**Target:** Dephospho-CoA kinase, from Bacteroidota

Target sequence: MLKIGITGGIGSGKSTAARFFEALGVPLYDADQRAKWLMQNDHKLQQDLMAAFGPDTYDPAGGLNRPYLAEKVFTDKAALAQLNALVHPAVKRDTQAWQAQMQQAGHPYCLKEAALIFEANLADQFDKIIVVTAPLELRISRVMARDQLTEAAVLARINNQWPEEEKIKRADYILENSSLEALQLQVQKLNQEISKLARSKPE

Starting binder, the first template: MKKKNKKKDEKDDEEFRELIKKIKEIIKSGDEDDIDEFFELIKKLLKILGAGDPEEIEFLFILIFYLLSKQ

The predicted pose of the binder on its target:
Amino acid sequence: MLKIGITGGIGSGKSTAARFFEALGVPLYDADQRAKWLMQNDHKLQQDLMAAFGPDTYDPAGGLNRPYLAEKVFTDKAALAQLNALVHPAVKRDTQAWQAQMQQAGHPYCLKEAALIFEANLADQFDKIIVVTAPLELRISRVMARDQLTEAAVLARINNQWPEEEKIKRADYILENSSLEALQLQVQKLNQEISKLARSKPE
Amino acid sequence: MKKKNKKKDEKDDEEFRELIKKIKEIIKSGDEDDIDEFFELIKKLLKILGAGDPEEIEFLFILIFYLLSKQ
Repeated sequence: MLKIGITGGIGSGKSTAARFFEALGVPLYDADQRAKWLMQNDHKLQQDLMAAFGPDTYDPAGGLNRPYLAEKVFTDKAALAQLNALVHPAVKRDTQAWQAQMQQAGHPYCLKEAALIFEANLADQFDKIIVVTAPLELRISRVMARDQLTEAAVLARINNQWPEEEKIKRADYILENSSLEALQLQVQKLNQEISKLARSKPE
Repeated sequence: MKKKNKKKDEKDDEEFRELIKKIKEIIKSGDEDDIDEFFELIKKLLKILGAGDPEEIEFLFILIFYLLSKQ
């Protein structure tokens, strides 16, 4: 099974592209949902968190007491370091178990949406990387409309970000989000290409 | 450990509070387009925590959004 990363800059529409792959039956790992689920439902992690931060870490109904935990860890750097040291290994194990399940189910590839693949130097975790792009004019207009900024202010922010051209150079595949229909057709075609590639490769 | 480098630890504590304040402001504004600034704040935060694994950057990003997002 191939491990495919999907990323893109602000205003590119990488999440839309990821949803189109998911609609085709491609397994999509959502690290955000899984981290939340583990903190609320993983018995071992719950015990470790209560041992570190006290029984009030969970409310009487068993839900995570987020205001309590936030106060503990965002006023004390040692407490935040401890929280990270408990939860990060649990999420890492969950990711590996999920990938093994998808491989055992016979999926040719799986997809991970990650905004920070290049910025966090995570590229080596993936067999292939998809970069979602959009025409510069569309990115500018989307940001101007959302943030009520001048074009000059938006351009200044774009120029301070990791350049899209540098992401494109490092990409194995490029999806151009010029319209939803064009993006969906490119996703369908790329799904066929990656599925064919995965069938020709040993796991 | 009873004895720490008190001067460095006080500087790290001050920087930690400033980083958390800035992160809270970004989350409260809801400005999704400021991801590069948020990323740089997360990198600085990890350095203070003594963590440097690139995978921890992504995870800490998720964790902070979860705990500080309005619910």

Every effect described here rests on how a structure prediction model scores the interface, so structures and outcomes alike are computed, not measured.

## F16->W

The F16->W variant has been scored against the template, and its predicted binding is worse. Position 16 is in the binder's helix 1, where F16 lies against the target's F74, T75, D76, K77 and L80. W16 keeps F74, K77 and L80 and adds a side-chain H-bond to the backbone of F74, but loses its packing on T75 and D76. The binder's L60 also picks up a contact with L80. The likely reason is size: the larger ring system seems to fit this patch less well than phenylalanine, and the extra H-bond does not make up for it. F16 stays in the template.

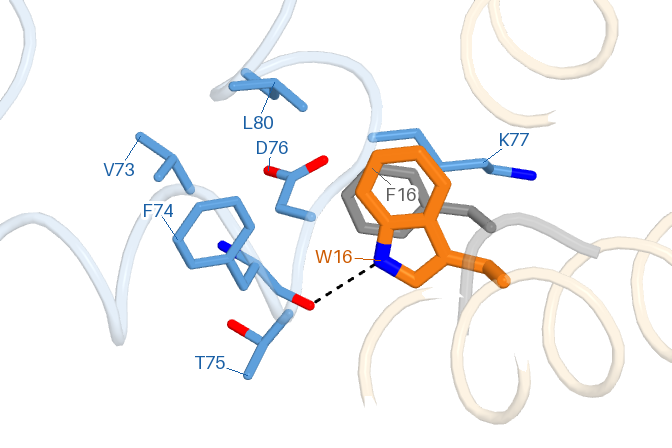
Close-up of F16->W with the target's V73, F74, T75, D76, K77 and L80; the old side chain is gray, the new one orange and the target's residues blue. Dashes in these pictures mark polar contacts in a single prediction; the text goes by what most predictions agree on, which may be fewer bonds.

## D31->N/L60->R

Engineered into the template, the D31->N/L60->R pair is predicted to loosen binding to the target by a wide margin. D31 sits in the loop after helix 1, where it forms a salt bridge with the target's R157 while lying near D147, a like charge. L60, in helix 3, only grazes the target's L80 and N84. In the variant, neither N31 nor R60 settles into a reliable position. Asparagine has no charge to pair with R157, and arginine brings a charge close to the nonpolar L80, so either change could plausibly hurt. The two were made together, so the loss cannot be assigned to one of them. Neither is kept.

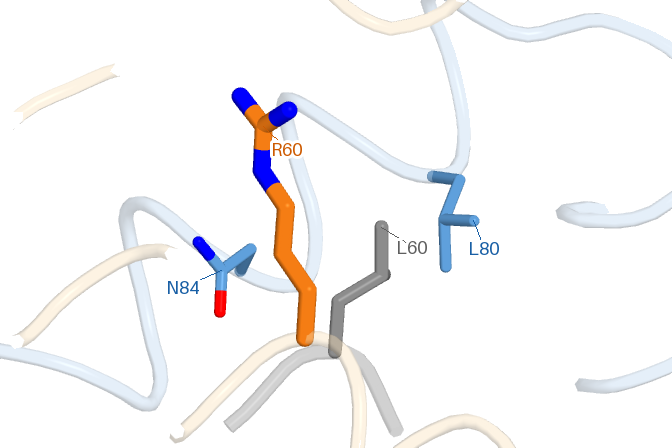
Close-up of L60->R with the target's L80 and N84.

## I20->V

The thing to know about I20->V is that it is predicted to leave the interaction with the target alone. I20 is one turn along helix 1 from F16 and packs on the target's F74. V20 packs on the same residue. Valine is a slightly smaller side chain of the same nonpolar, branched kind, which probably explains why so little changes. The template keeps I20.

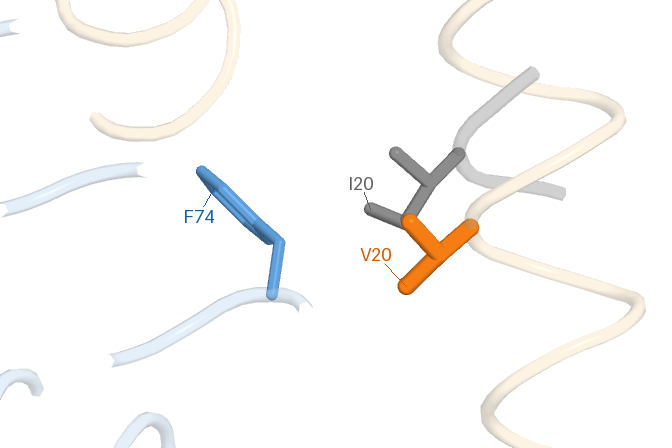
Close-up of I20->V with the target's F74.

## F16->Q

What the F16->Q variant does to predicted binding, relative to the template, is reduce it severely. The substitution returns to the helix 1 position that covers the target's F74, T75, D76, K77 and L80. Q16 has no dependable placement there, so none of those contacts can be counted on. Glutamine is polar and has no aromatic ring, and it is probably a poor replacement for a side chain that rests on F74 and L80. F16 remains.

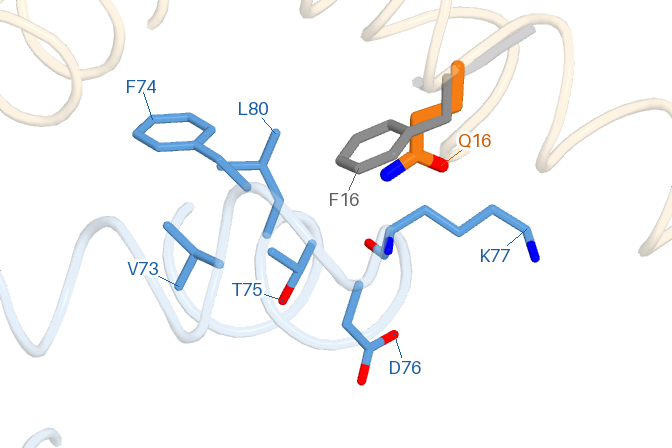
Close-up of F16->Q, laid onto the earlier design's pose, with the target's V73, F74, T75, D76, K77 and L80.

## F16->R/I64->L

The binder bearing F16->R/I64->L is predicted to engage the target less tightly than the template does. F16 has the broad contact already described, and I64, in helix 3, packs on the target's F74 as well. Both new side chains are left without a trustworthy position, so the region around F74 loses definition from two sides. R16 would put a positive charge near the target's K77, which is a plausible cost, while I64->L is a mild change on paper. With both made at once, their shares of the loss remain unknown. The template keeps F16 and I64.

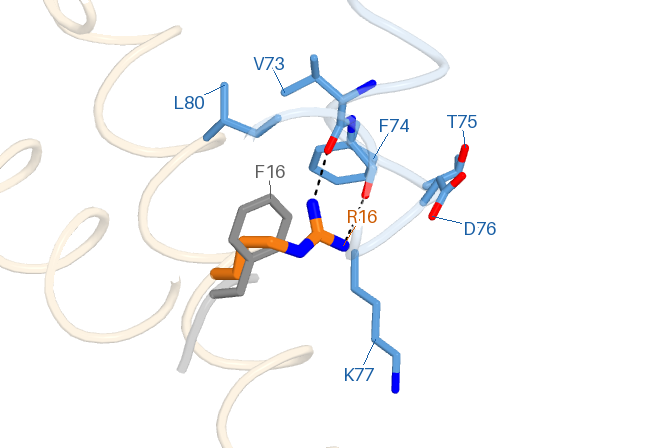
Close-up of F16->R with the target's V73, F74, T75, D76, K77 and L80.

## L68->Y

The L68->Y variant has been scored against the template, and its binding is predicted to be worse. L68 is near the end of helix 3 and packs on the target's F74. Y68 still does. Nearby, the binder's L60 gains packing on L80 and L63 gains packing on V87, but the neighboring Y66 loses its H-bond to the target's Q40. The bulkier, more polar tyrosine may disturb its surroundings, though the contacts give only a partial explanation. L68 stays.

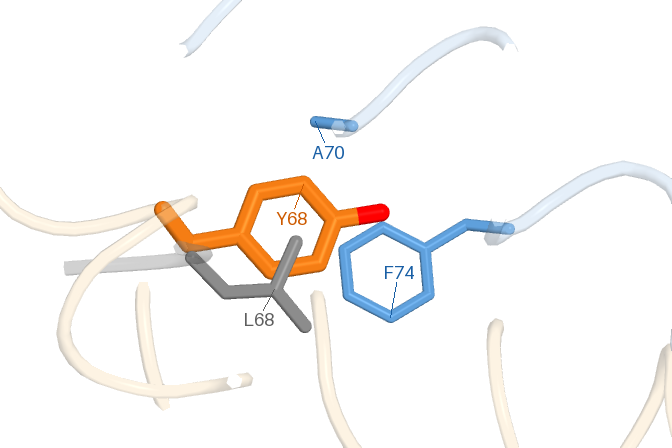
Close-up of L68->Y with the target's A70 and F74.

## D9->G

Engineered into the template, the D9->G substitution is predicted to preserve binding to the target. D9 lies early in helix 1 and forms a salt bridge with the target's K77. Glycine has no side chain to do this, and G9 comes only marginally near K77. Farther away, the binder's F39 loses its packing on E119 and A120. The loss of charge may be tolerated because the binder's D13 also pairs with K77 in the template. With no gain to show for it, the change is not adopted, and D9 stays.

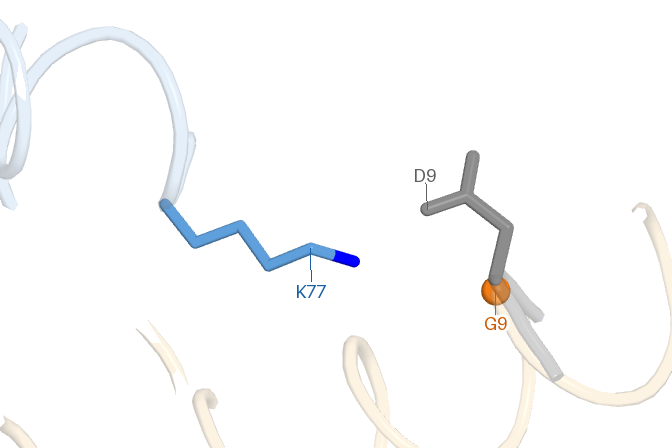
Close-up of D9->G with the target's K77.

## L67->D

The thing to know about L67->D is that it is predicted to weaken the interaction with the target drastically. L67 is in the last part of helix 3, packed on the target's R66, L69 and F74. D67 has no reliable position in the variant. Although R66 could in principle attract a negative charge, aspartate is small and charged where leucine covers L69 and F74, and the loss of that nonpolar contact probably dominates. The template keeps L67.

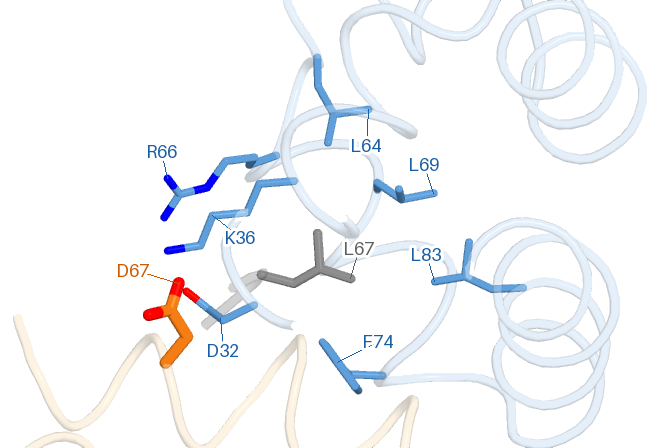
Close-up of L67->D, laid onto the earlier design's pose, with the target's D32, K36, L64, R66, L69, F74 and L83.

## L49->Y/F59->Y

What the L49->Y/F59->Y variant does to predicted binding, relative to the template, is reduce it. L49, in helix 2, packs on the target's K77, L80 and A81. F59, in helix 3, packs on N84, V87, H88 and V91. Neither tyrosine is placed with confidence. Each substitution adds a hydroxyl group to a largely nonpolar contact, and Y49 is also much bulkier than leucine, so both are possible causes. The pair does not show which one matters. L49 and F59 stay.

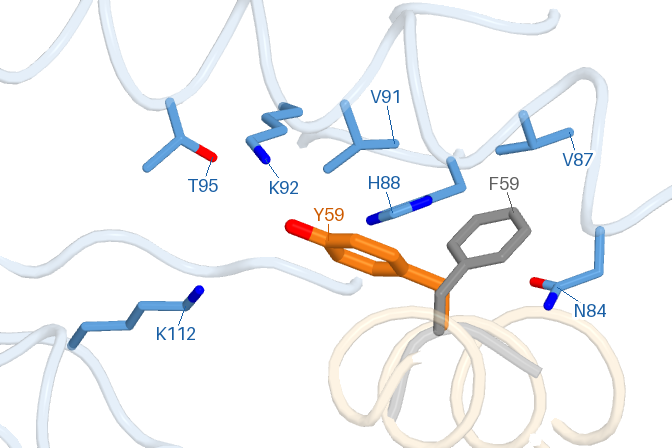
Close-up of F59->Y with the target's N84, V87, H88, V91, K92, T95 and K112.

## L63->T

The binder bearing L63->T is predicted to engage the target more tightly than the template does. L63 is in the middle of helix 3 and packs on the target's M39 and L83. T63 keeps L83 but gives up M39, while the binder's L60 gains packing on L80. On contacts alone this is close to an even trade, so they do not really explain the gain. A smaller side chain may simply sit more comfortably here. T63 is carried forward in the new template.

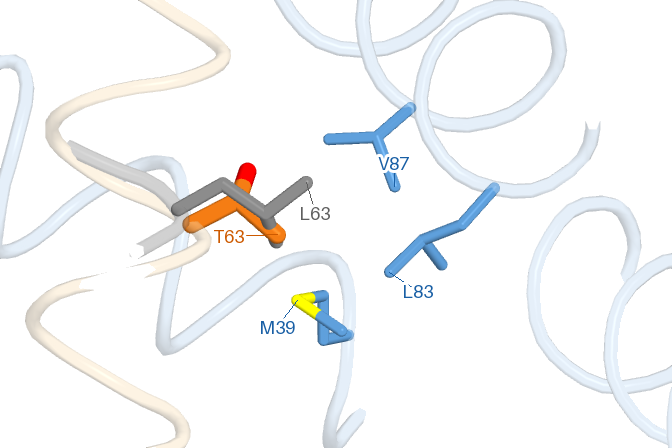
Close-up of L63->T with the target's M39, L83 and V87.

## L67->W

The L67->W variant has been scored against the template, and its predicted binding is far worse. In helix 3, L67 still covers the target's R66, L69 and F74. W67 is nonpolar enough for such a surface, yet the model finds no dependable place for it. The probable problem is bulk, since tryptophan is much larger than leucine. L67 stays in the template.

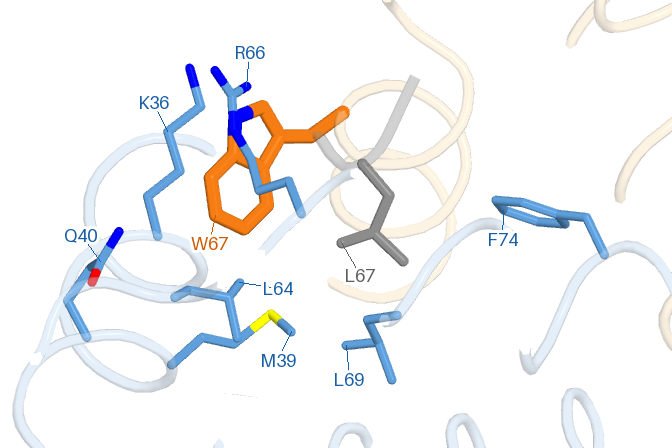
Close-up of L67->W, laid onto the earlier design's pose, with the target's K36, M39, Q40, L64, R66, L69 and F74.

## D33->N

Engineered into the template, the D33->N substitution is predicted to preserve binding to the target. D33 is in the loop between helices 1 and 2. It forms salt bridges with the target's R146 and R157 but also lies near D147, which carries the same charge. N33 makes only slight contact with R146 and D147. Elsewhere, the binder's T63 gains packing on M39 and F39 loses A120. Removing the charge gives up the attraction to the arginines along with the repulsion from D147, and the two may roughly cancel. D33 is retained.

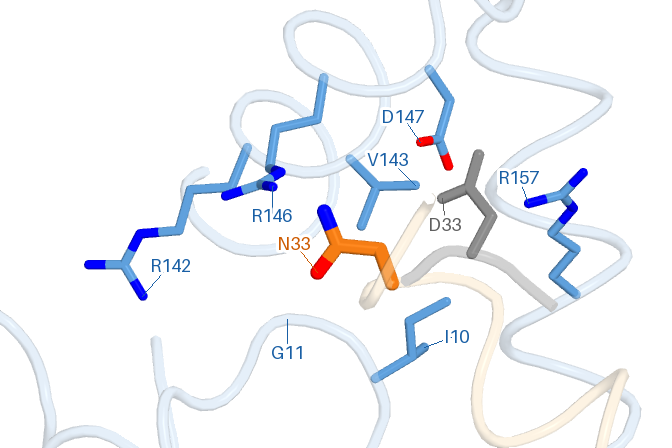
Close-up of D33->N with the target's I10, G11, R142, V143, R146, D147 and R157.

## F16->S/I62->M

The thing to know about F16->S/I62->M is that it is predicted to weaken the interaction with the target severely. F16 covers the patch from F74 to L80, and I62, in helix 3, packs on the target's A31 and D32. Neither S16 nor M62 has a trustworthy position. Serine is small and polar, so it cannot replace the broad aromatic contact, which is a likely contributor. Because I62 changed too, the full loss cannot be charged to S16. Both original residues stay.

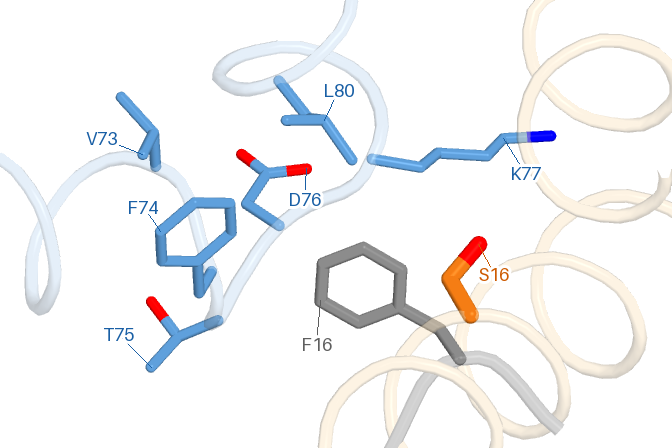
Close-up of F16->S with the target's V73, F74, T75, D76, K77 and L80.

## Y66->Q

What the Y66->Q variant does to predicted binding, relative to the template, is reduce it. Y66, late in helix 3, packs on the target's K36, M39, L64 and R66, and forms an H-bond to Q40. Q66 finds new polar partners, with H-bonds to both the side chain and the backbone of D32, but packs only on K36. The binder's own backbone H-bond to R66 survives. Farther off, D36 loses its packing on Q161 and F39 loses A120. The new H-bonds apparently do not repay the lost aromatic packing. Y66 stays.

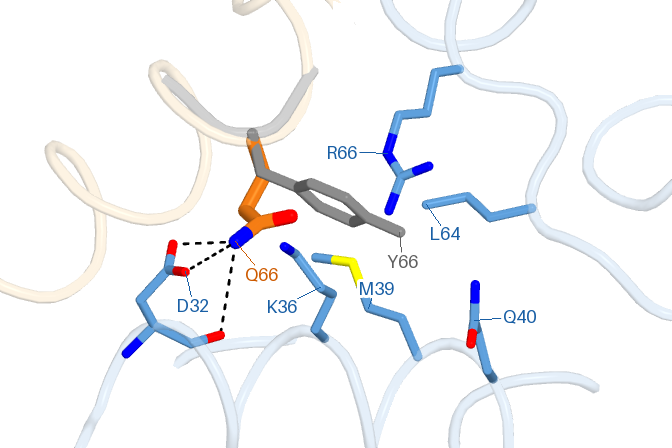
Close-up of Y66->Q with the target's D32, K36, M39, Q40, L64 and R66.

## D36->Q/S69->D

The binder bearing D36->Q/S69->D is predicted to engage the target more tightly than the template does. D36, in helix 2, packs on the target's Q161 and forms an H-bond to it. S69, in the loop after helix 3, makes a backbone H-bond to R66. In the variant, Q36 only brushes E119 and D69 only brushes R66, while the binder's D13 gains packing on K77 and T63 gains M39. These contacts do not account for the improvement. Charge may contribute, since the swap removes a negative charge near E119 and places one near R66, but neither substitution can be credited separately. Both are carried forward together.

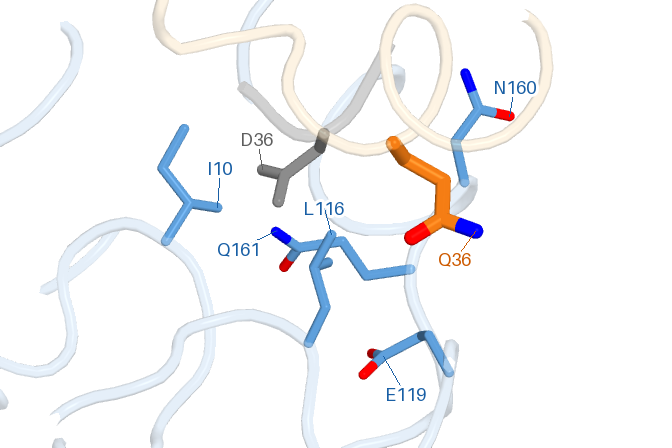
Close-up of D36->Q with the target's I10, L116, E119, N160 and Q161.

## F16->V

The F16->V variant has been scored against the template, and its binding is predicted to be worse. V16 is nonpolar like phenylalanine but keeps only the contact with the target's K77, losing F74, T75, D76 and L80. The neighboring acids shift as well: the binder's D12 gains a salt bridge with K77, while D13 loses its own and ends up close to the like-charged D76. Valine is probably too small to cover the patch. F16 stays.

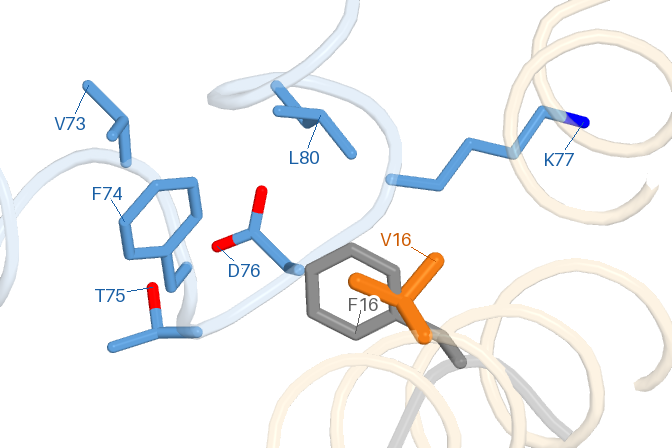
Close-up of F16->V with the target's V73, F74, T75, D76, K77 and L80.

## F59->T

Engineered into the template, the F59->T substitution is predicted to tighten binding to the target. In this template F59, in helix 3, packs on the target's H88 and V91. T59 packs on V87 and H88 and adds an H-bond to H88, and the adjacent L60 gains packing on N84. Threonine is small but can both pack and form H-bonds, which plausibly suits a site beside a histidine. T59 is carried forward.

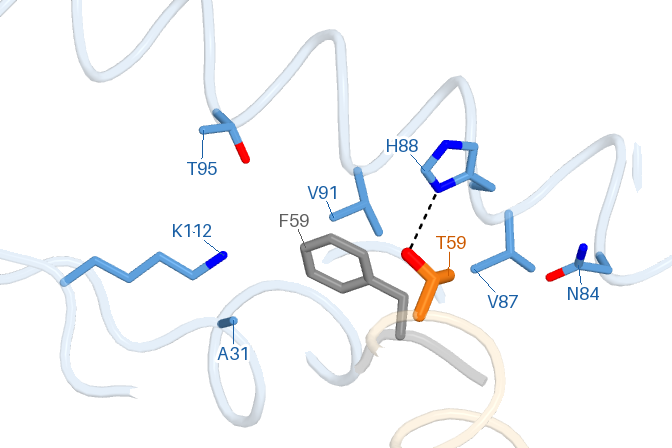
Close-up of F59->T with the target's A31, N84, V87, H88, V91, T95 and K112.

## The final design

The overall best is the last template. It carries D36->Q, F59->T, L63->T and S69->D, and its predicted binding is far better than that of the starting binder.

Final sequence: MKKKNKKKDEKDDEEFRELIKKIKEIIKSGDEDDIQEFFELIKKLLKILGAGDPEEIETLFITIFYLLDKQ

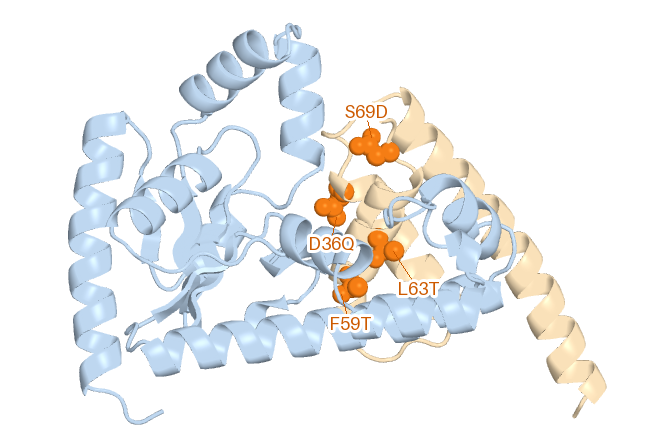
The whole final complex, with the target pale blue, the binder pale orange and the side chains that differ from the start shown as orange spheres.

## What this target wants from a binder

The predictions favor a nonpolar core around the target's F74, K77 and L80. Position 16 is its most thoroughly tested point, and phenylalanine is preferred: W, Q and V each lose on their own, and R and S lose in pairs. The side chain should be aromatic, but no larger than phenylalanine. Position 67 wants leucine against R66, L69 and F74, as both a small acid and a bulky tryptophan fare very badly. Leucine also beats tyrosine at 68, while position 20 accepts either isoleucine or valine.

At position 66, the predictions favor tyrosine, whose packing on K36, M39, L64 and R66 outweighs the H-bonds glutamine finds. More nonpolar bulk is not always better, though: threonine is preferred to leucine at 63 and to phenylalanine at 59, where it can also H-bond to H88.

Acidic side chains suit the target's basic residues. In the final model, D9 and D13 pair with K77, D31 with R157, D53 and E55 with K92, and E58 with K112. Not every charge is essential, since losing D9 or D33 alone costs little. D31 may matter more, but it was changed only alongside L60. Q36 and D69 are favored as a pair, with their separate effects unknown.

The predictions advise against polar or undersized replacements at position 16, and against charge or extra bulk at 67. New H-bonds are best not bought with the packing of F16 or Y66.